Engineer: A tryptophan on one of the target's strands sits amid the loops that make up this site. The protein is a putative 3-methyladenine DNA glycosylase from Synechococcales, possibly just one domain of it, and the binder is a helical minibinder of 64 residues.

Target: MAPDLIGCLLIKQQPNHKPLWGVIVETEAYSESEPACHGYKKRTPKNETLFGPPGRFYIYLCYGMYYCVNVVTDKANWANGVLLRSIALPNEDERIASGPGLLAKRFGFNLEHDKYLITAEKMFWLAESTSAIKMKEVINTTRVGVSKAKDLPWRWYLQNSRSVSKRAKGDRCPPISQAWKPTLKES

Starting binder: SQMERLIRKLKKAFKKYNGDRLKVTRAITNIAFAETRRIKSEDYVKDFDRLYDALDKEFKKLLQ

This is the structural model for those sequences.
Amino acid sequence: MAPDLIGCLLIKQQPNHKPLWGVIVETEAYSESEPACHGYKKRTPKNETLFGPPGRFYIYLCYGMYYCVNVVTDKANWANGVLLRSIALPNEDERIASGPGLLAKRFGFNLEHDKYLITAEKMFWLAESTSAIKMKEVINTTRVGVSKAKDLPWRWYLQNSRSVSKRAKGDRCPPISQAWKPTLKES
Amino acid sequence: SQMERLIRKLKKAFKKYNGDRLKVTRAITNIAFAETRRIKSEDYVKDFDRLYDALDKEFKKLLQ
Repeated sequence: MAPDLIGCLLIKQQPNHKPLWGVIVETEAYSESEPACHGYKKRTPKNETLFGPPGRFYIYLCYGMYYCVNVVTDKANWANGVLLRSIALPNEDERIASGPGLLAKRFGFNLEHDKYLITAEKMFWLAESTSAIKMKEVINTTRVGVSKAKDLPWRWYLQNSRSVSKRAKGDRCPPISQAWKPTLKES
Repeated sequence: SQMERLIRKLKKAFKKYNGDRLKVTRAITNIAFAETRRIKSEDYVKDFDRLYDALDKEFKKLLQ
């Protein structure tokens, strides 16, 4: 699920406005079977959404400072989710949504959107990419900022995107002239 | 023509949602993205913007 979201669109649609949209370029997975997950060994009112039906947003305030946007996956009563970490928006600064807090800020996510069904009948929804992203273009590495289960390779990002928040060791950021962009295909 | 086919899809959505501005606008967004995939667009942002703007213009005519 988490690597399958790479290349998908996050879309915010409001009446009388052109949609705000971007390409998901970095994701992380969390499972209740490992200690970095909010649902590890505990089900609380604060993480209840993570145990709910799949296909909804799970949103929480991290460190009292920024919102993190997750997609609930798998089955109800299992705490599994995908954290959205970076989005590349066309016609905006390449770093405007590089990181979970920044993407939440750019799209205007907050706790009111917790439990929202991810569907085109709501304000926020997901769509398939207009172009294929091949798995050889996606780096699989360890997660950012976890203090436990540090060795799990449950982070994925589009290698040639400059919108990725943090790159794996030895993976250099591509120069602007060579970088993948949400506005153009490589010829 | 491409636009004639897309305008028919817009009119169908307009009727389905009884002209509801939010629901029809979301349908326009979906129609435009689907068309960029169908034509295997080389510049899907440019093509999306072109298709969206054309369909939105037609939508505004239907609201008159």

Analyst: That tryptophan is the target's Trp21. All the structures and binding effects here are computed, not measured. Each trial is compared with the reference, the best design up to that point.

Engineer: Take Thr29→Trp, in the binder's second helix. The threonine hydrogen-bonds to target Gln13 and rests against Pro19 and Trp125. What happens to binding?

Analyst: Predicted binding is reduced, and the variant cannot be placed reliably on the target. A bulky indole probably overfills the space that threonine fits.

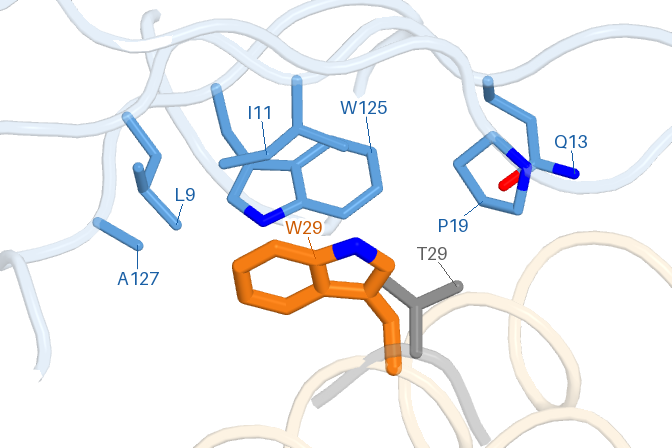
Thr29→Trp near target Gln13, Pro19 and Trp125, with the old side chain gray, the new one orange and target residues blue. The close-ups each come from a single predicted structure, whose polar contacts are dashed; the text goes by what most predictions agree on, which may be fewer bonds.

Engineer: On the same helix, Arg26 touches target Gln13 and hydrogen-bonds to the backbone of Ala120, Glu121 and Lys122. Does Arg26→Ala make a weaker binder?

Analyst: No, a stronger one is predicted, and it becomes the reference. Alanine keeps only the Gln13 contact, while binder Thr29 gains one with target Ile11. Confining a long, charged side chain may cost more than its hydrogen bonds repay.

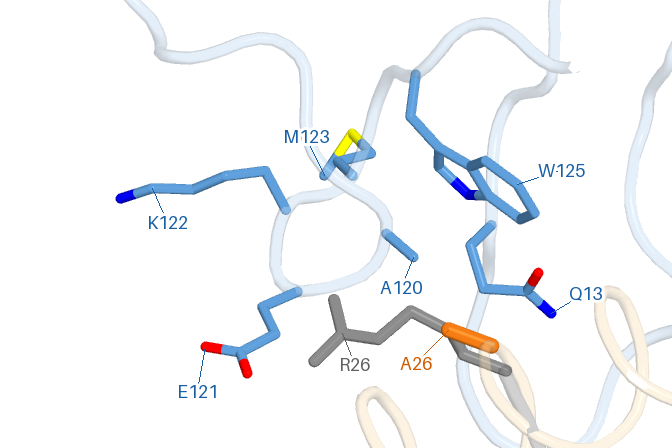
Arg26→Ala beside target Gln13, Ala120, Glu121 and Lys122.

Engineer: Asp56, in the third helix, has no lasting contact with the target. Is Asp56→Asn likely to gain or lose affinity?

Analyst: Likely neither; predicted affinity holds, and the reference stays. Asparagine also stays clear of the target, which may be why the charge matters little. Elsewhere, binder Thr25 meets target Gln13, while binder Ala26 and Asn30 engage target Trp125.

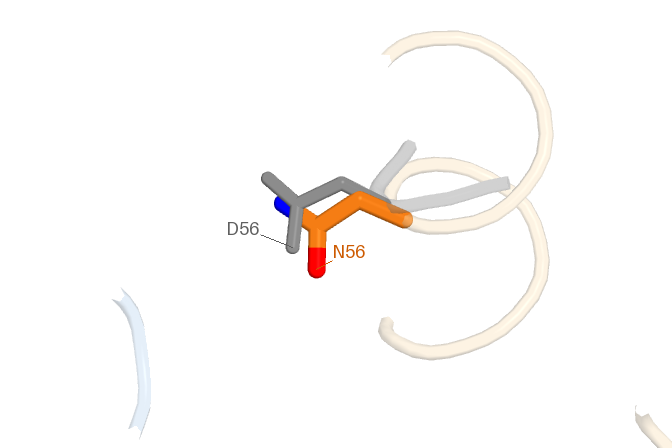
Asp56→Asn, with no target residue close enough to draw.

Engineer: Tyr52, also in the third helix, lies against target Lys18 and Pro19. What follows from Tyr52→Ile?

Analyst: Greatly reduced binding is predicted, with no dependable model of the complex. Aromatic rings pack well against proline and lysine's carbon chain, and the shorter, branched isoleucine probably cannot cover that surface.

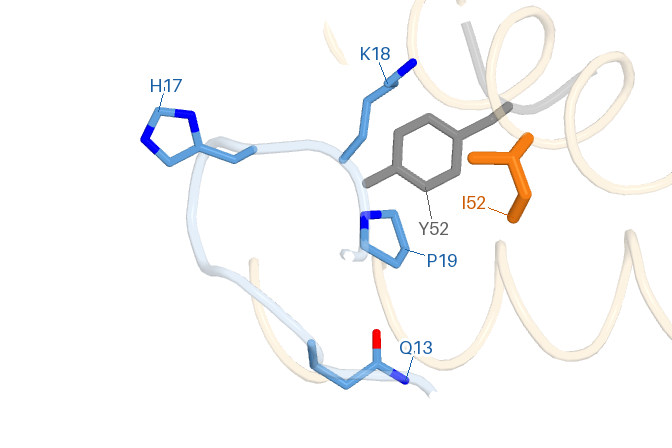
Tyr52→Ile near target His17, Lys18 and Pro19.

Engineer: Its neighbour Asp53 forms a salt bridge with target Lys18. Does Asp53→Tyr weaken binding?

Analyst: Yes, it is predicted to be weaker. Tyrosine touches Lys18 but cannot pair with its charge, and binder Thr29 loses its hydrogen bond to target Gln13. Packing seems a poor exchange for the salt bridge.

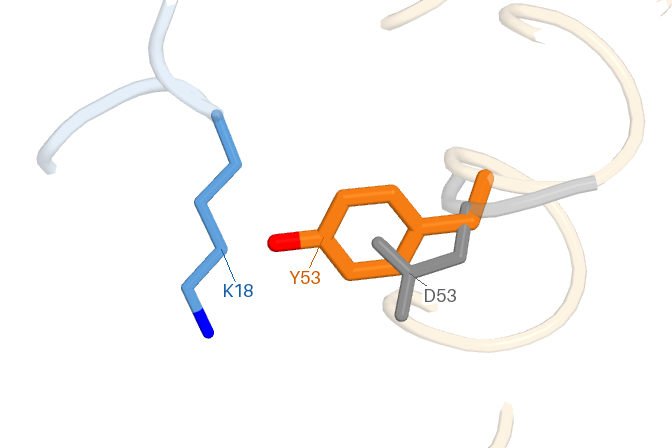
Asp53→Tyr beside target Lys18.

Engineer: Ile39, in the second helix, makes no consistent target contact. How do you assess affinity with Ile39→Thr?

Analyst: A large gain is predicted, so this becomes the reference, carrying Ala26 with it. Threonine makes no consistent contact either. Binder Thr25 meets target Gln13, and binder Ala26 and Asn30 engage target Trp125, but those contacts also appear with Asp56→Asn, so they do not explain the gain.

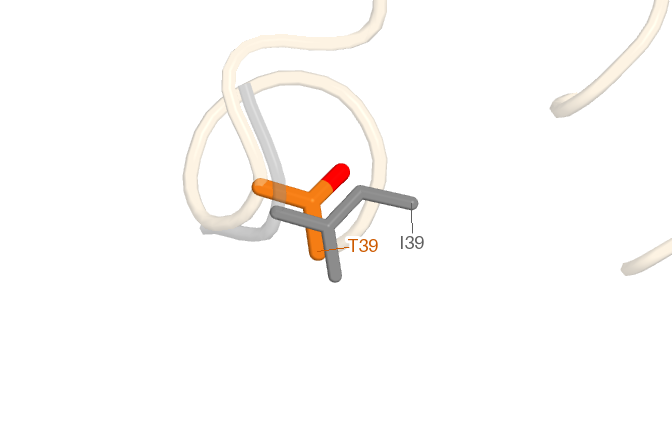
Ile39→Thr, with no target residue near enough to show.

Engineer: Asp49, in the third helix, also has a salt bridge to target Lys18. What is the consequence of Asp49→Trp?

Analyst: Predicted binding falls sharply. Tryptophan lies against target Lys18 and Pro19, but the salt bridge goes, as does binder Tyr52's hydrogen bond to the target's His17 backbone. Lost charge pairing and added bulk may both contribute.

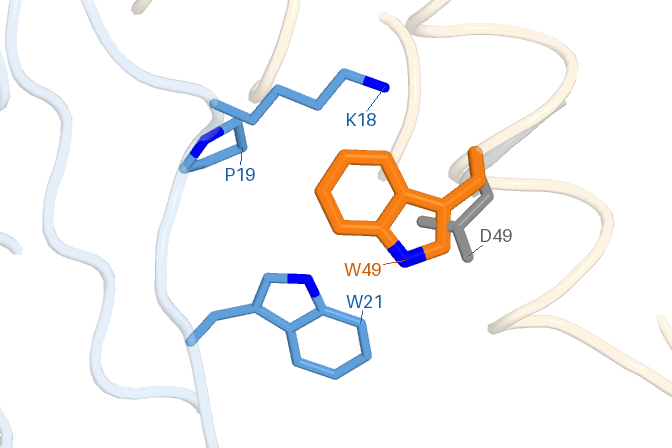
Asp49→Trp near target Lys18, Pro19 and Trp21.

Engineer: Leu22, early in the second helix, nestles against target Gln13, Gln14 and Pro15. Is the binder weaker with Leu22→Pro?

Analyst: No, predicted binding is about the same, so leucine stays. Proline gives up that packing and makes a backbone hydrogen bond to target Gln13, while binder Thr29, Thr36 and Tyr52 lose hydrogen bonds. Helices often tolerate proline near their start, though the contacts leave the even result unexplained.

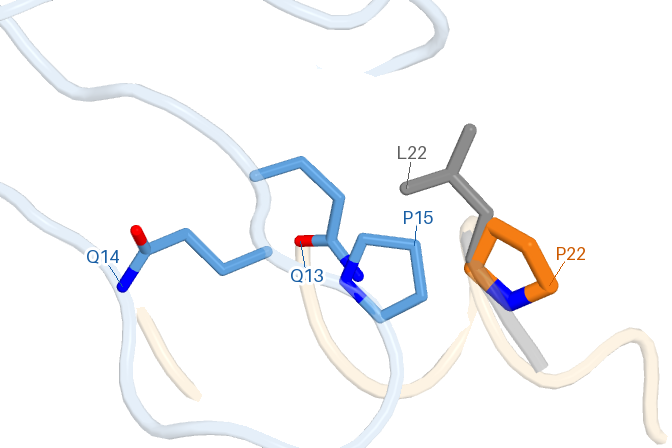
Leu22→Pro beside target Gln13, Gln14 and Pro15.

Engineer: Next door, Arg21 only grazes target Pro15 and Asn16. Would Arg21→Glu gain or lose affinity?

Analyst: Neither is expected, and the reference stands. Glutamate hydrogen-bonds to target Asn16, but at the rim that bond probably just replaces one with water.

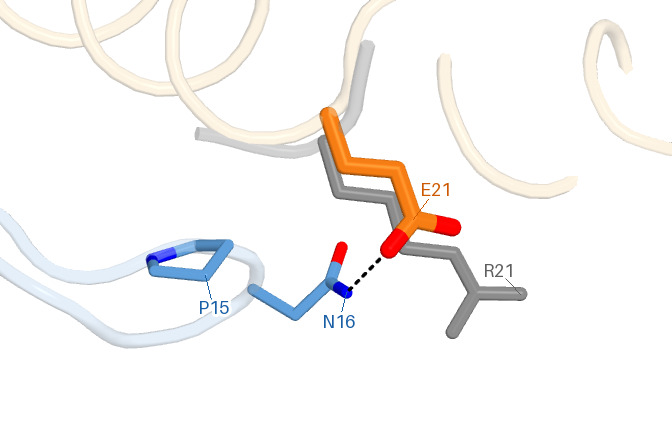
Arg21→Glu near target Pro15 and Asn16.

Engineer: Phe33, in the second helix, sits on the target's strand residues Leu9, Ile11 and Trp21. What does Phe33→Gln do?

Analyst: It greatly reduces predicted binding and leaves the binder's placement uncertain. Those target side chains form a hydrophobic patch, which presumably suits a phenyl ring much better than a polar amide.

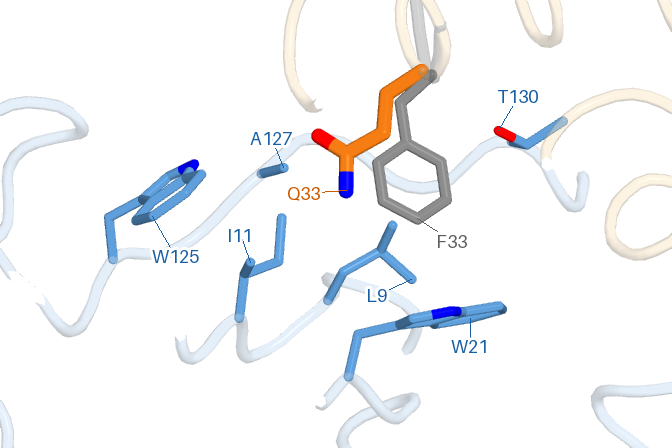
Phe33→Gln laid onto the earlier design's pose, near target Leu9, Ile11 and Trp21.

Engineer: Does Phe33→Asp, facing that same patch, give a weaker binder than the reference?

Analyst: Yes, far weaker in the prediction, again without a trustworthy complex. Aspartate is short, and burying its charge would be costly. Together, the two substitutions suggest this position needs nonpolar bulk.

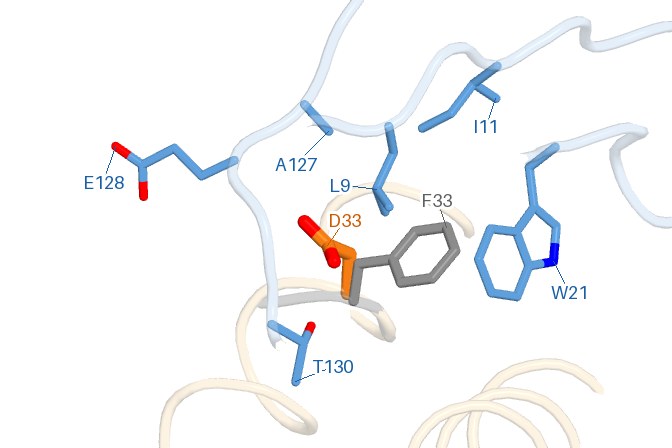
Phe33→Asp laid onto the earlier design's pose, near target Leu9, Ile11 and Trp21.

Engineer: Binder Ala26 now touches target Ala120 and Trp125. Is affinity likely to rise or fall with Ala26→Ser?

Analyst: It is predicted to rise, and this becomes the reference. Serine keeps both contacts and hydrogen-bonds to the Ala120 backbone, although binder Asn30 and Thr36 lose hydrogen bonds. It plausibly restores one of arginine's backbone interactions without the bulk.

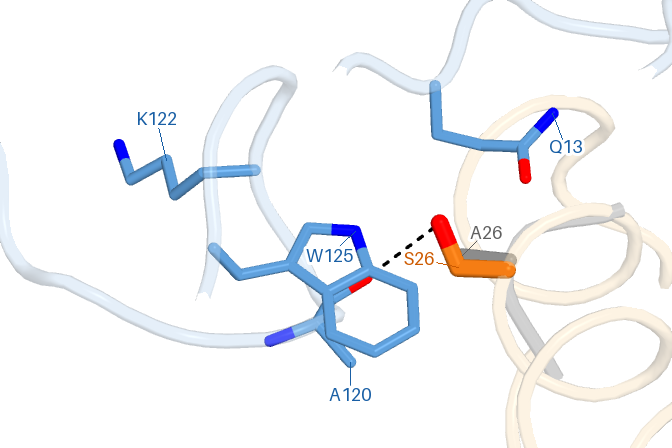
Ala26→Ser near target Gln13, Ala120, Lys122 and Trp125.

Engineer: Thr36, further along that helix, just brushes target Thr130. How does binding respond to Thr36→Val?

Analyst: Predicted binding is reduced. Valine has a similar shape but no hydroxyl, and keeps no regular target contact. Polarity may help here, though so faint a contact explains little.

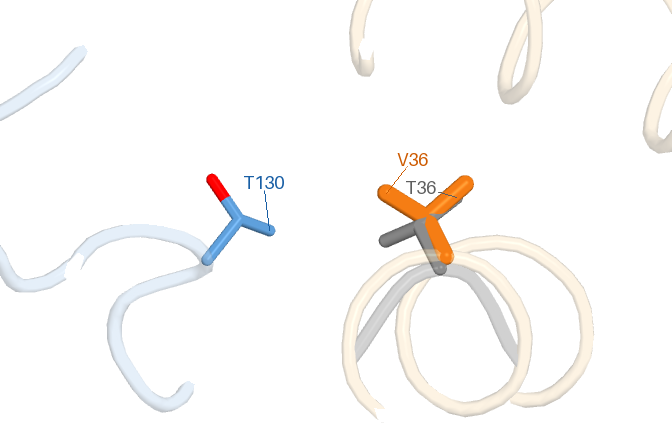
Thr36→Val beside target Thr130.

Engineer: Binder Arg37 forms a salt bridge with target Glu128, hydrogen-bonds to its backbone and touches Thr130. Does Arg37→Ser weaken binding?

Analyst: Yes, the predicted loss is large. Serine hydrogen-bonds to Thr130 but no longer reaches Glu128. Binder Tyr17 also loses its hydrogen bond to target Glu121, and binder Tyr44 its contact with Thr130. Arginine's length and charge probably anchor this loop.

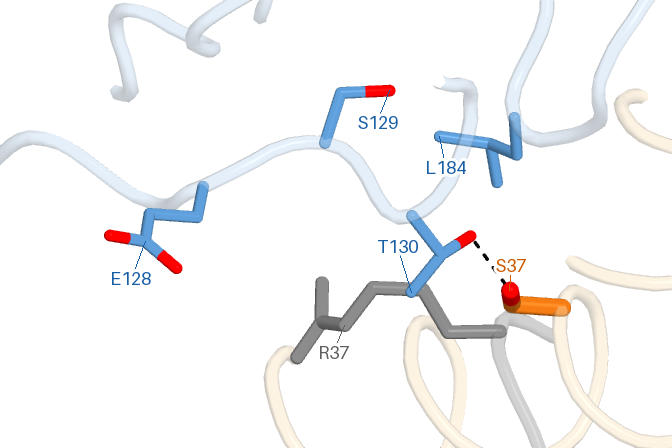
Arg37→Ser near target Glu128, Ser129 and Thr130.

Engineer: Glu42, in the loop before the third helix, has a salt bridge with target Lys185. Is Glu42→Arg likely to gain or lose affinity?

Analyst: Likely neither; computed affinity holds, and glutamate stays. Arginine only skims target Leu184, Lys185 and Glu186. A salt bridge near the end of the target's chain may be too exposed to contribute much.

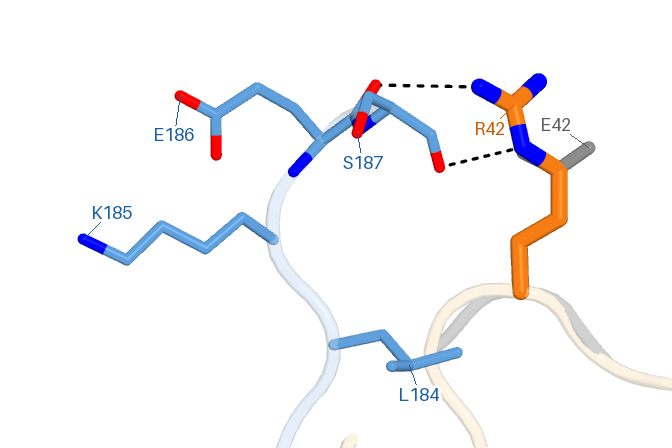
Glu42→Arg near target Leu184, Lys185 and Glu186.

Engineer: Thr25, in the second helix, touches target Gln13 and hydrogen-bonds to the Asn16 backbone. What is the effect of Thr25→Gln?

Analyst: Predicted binding is essentially unaltered, so threonine stays. Glutamine keeps both interactions, suggesting that either polar side chain serves. Hydrogen bonds from binder Asn30 to target Trp125 and from binder Tyr52 to target Gln13 appear, with no evident benefit.

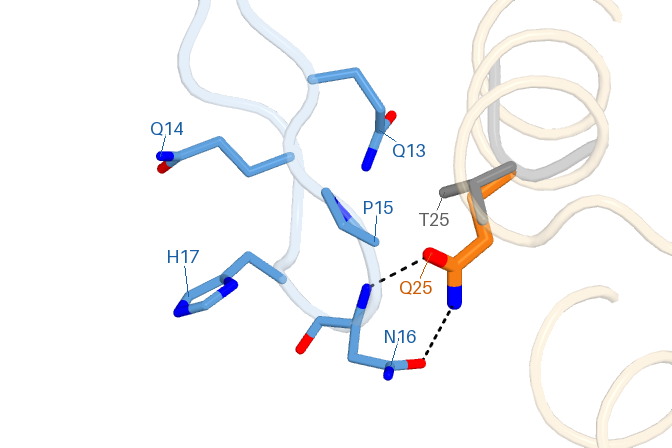
Thr25→Gln near target Gln13, Pro15 and Asn16.

Engineer: Which design is best overall?

Analyst: The one carrying Arg26→Ser + Ile39→Thr. It is predicted to bind far better than the starting binder, with a confidently modelled interface.

Its sequence is: SQMERLIRKLKKAFKKYNGDRLKVTSAITNIAFAETRRTKSEDYVKDFDRLYDALDKEFKKLLQ

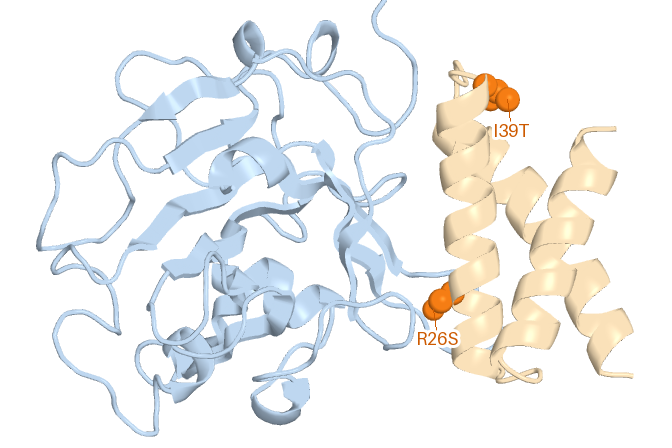
The whole final complex, with the target pale blue, the binder pale orange and the side chains that differ from the start as orange spheres.

Engineer: So what does this target want from a binder?

Analyst: The predictions favor aromatic cover at two places: binder Phe33 on target Leu9, Ile11 and Trp21, and binder Tyr52 on target Lys18 and Pro19. Binder Tyr44 and Val45 also lie against Trp21, though neither is tested. Charge pairing is favored too, with binder Asp49 and Asp53 at target Lys18, and binder Arg37 at target Glu128.

Small polar side chains suit binder positions 26 and 29, beside target Trp125. Threonine is preferred to valine at 36 and to isoleucine at 39, for unclear reasons. Positions 21, 22, 25, 42 and 56 tolerate the substitutions tried.

The predictions argue against bulk at 26 or 29, polar residues at 33, a smaller aliphatic residue at 52, and giving up the salt bridges to Lys18 or Glu128.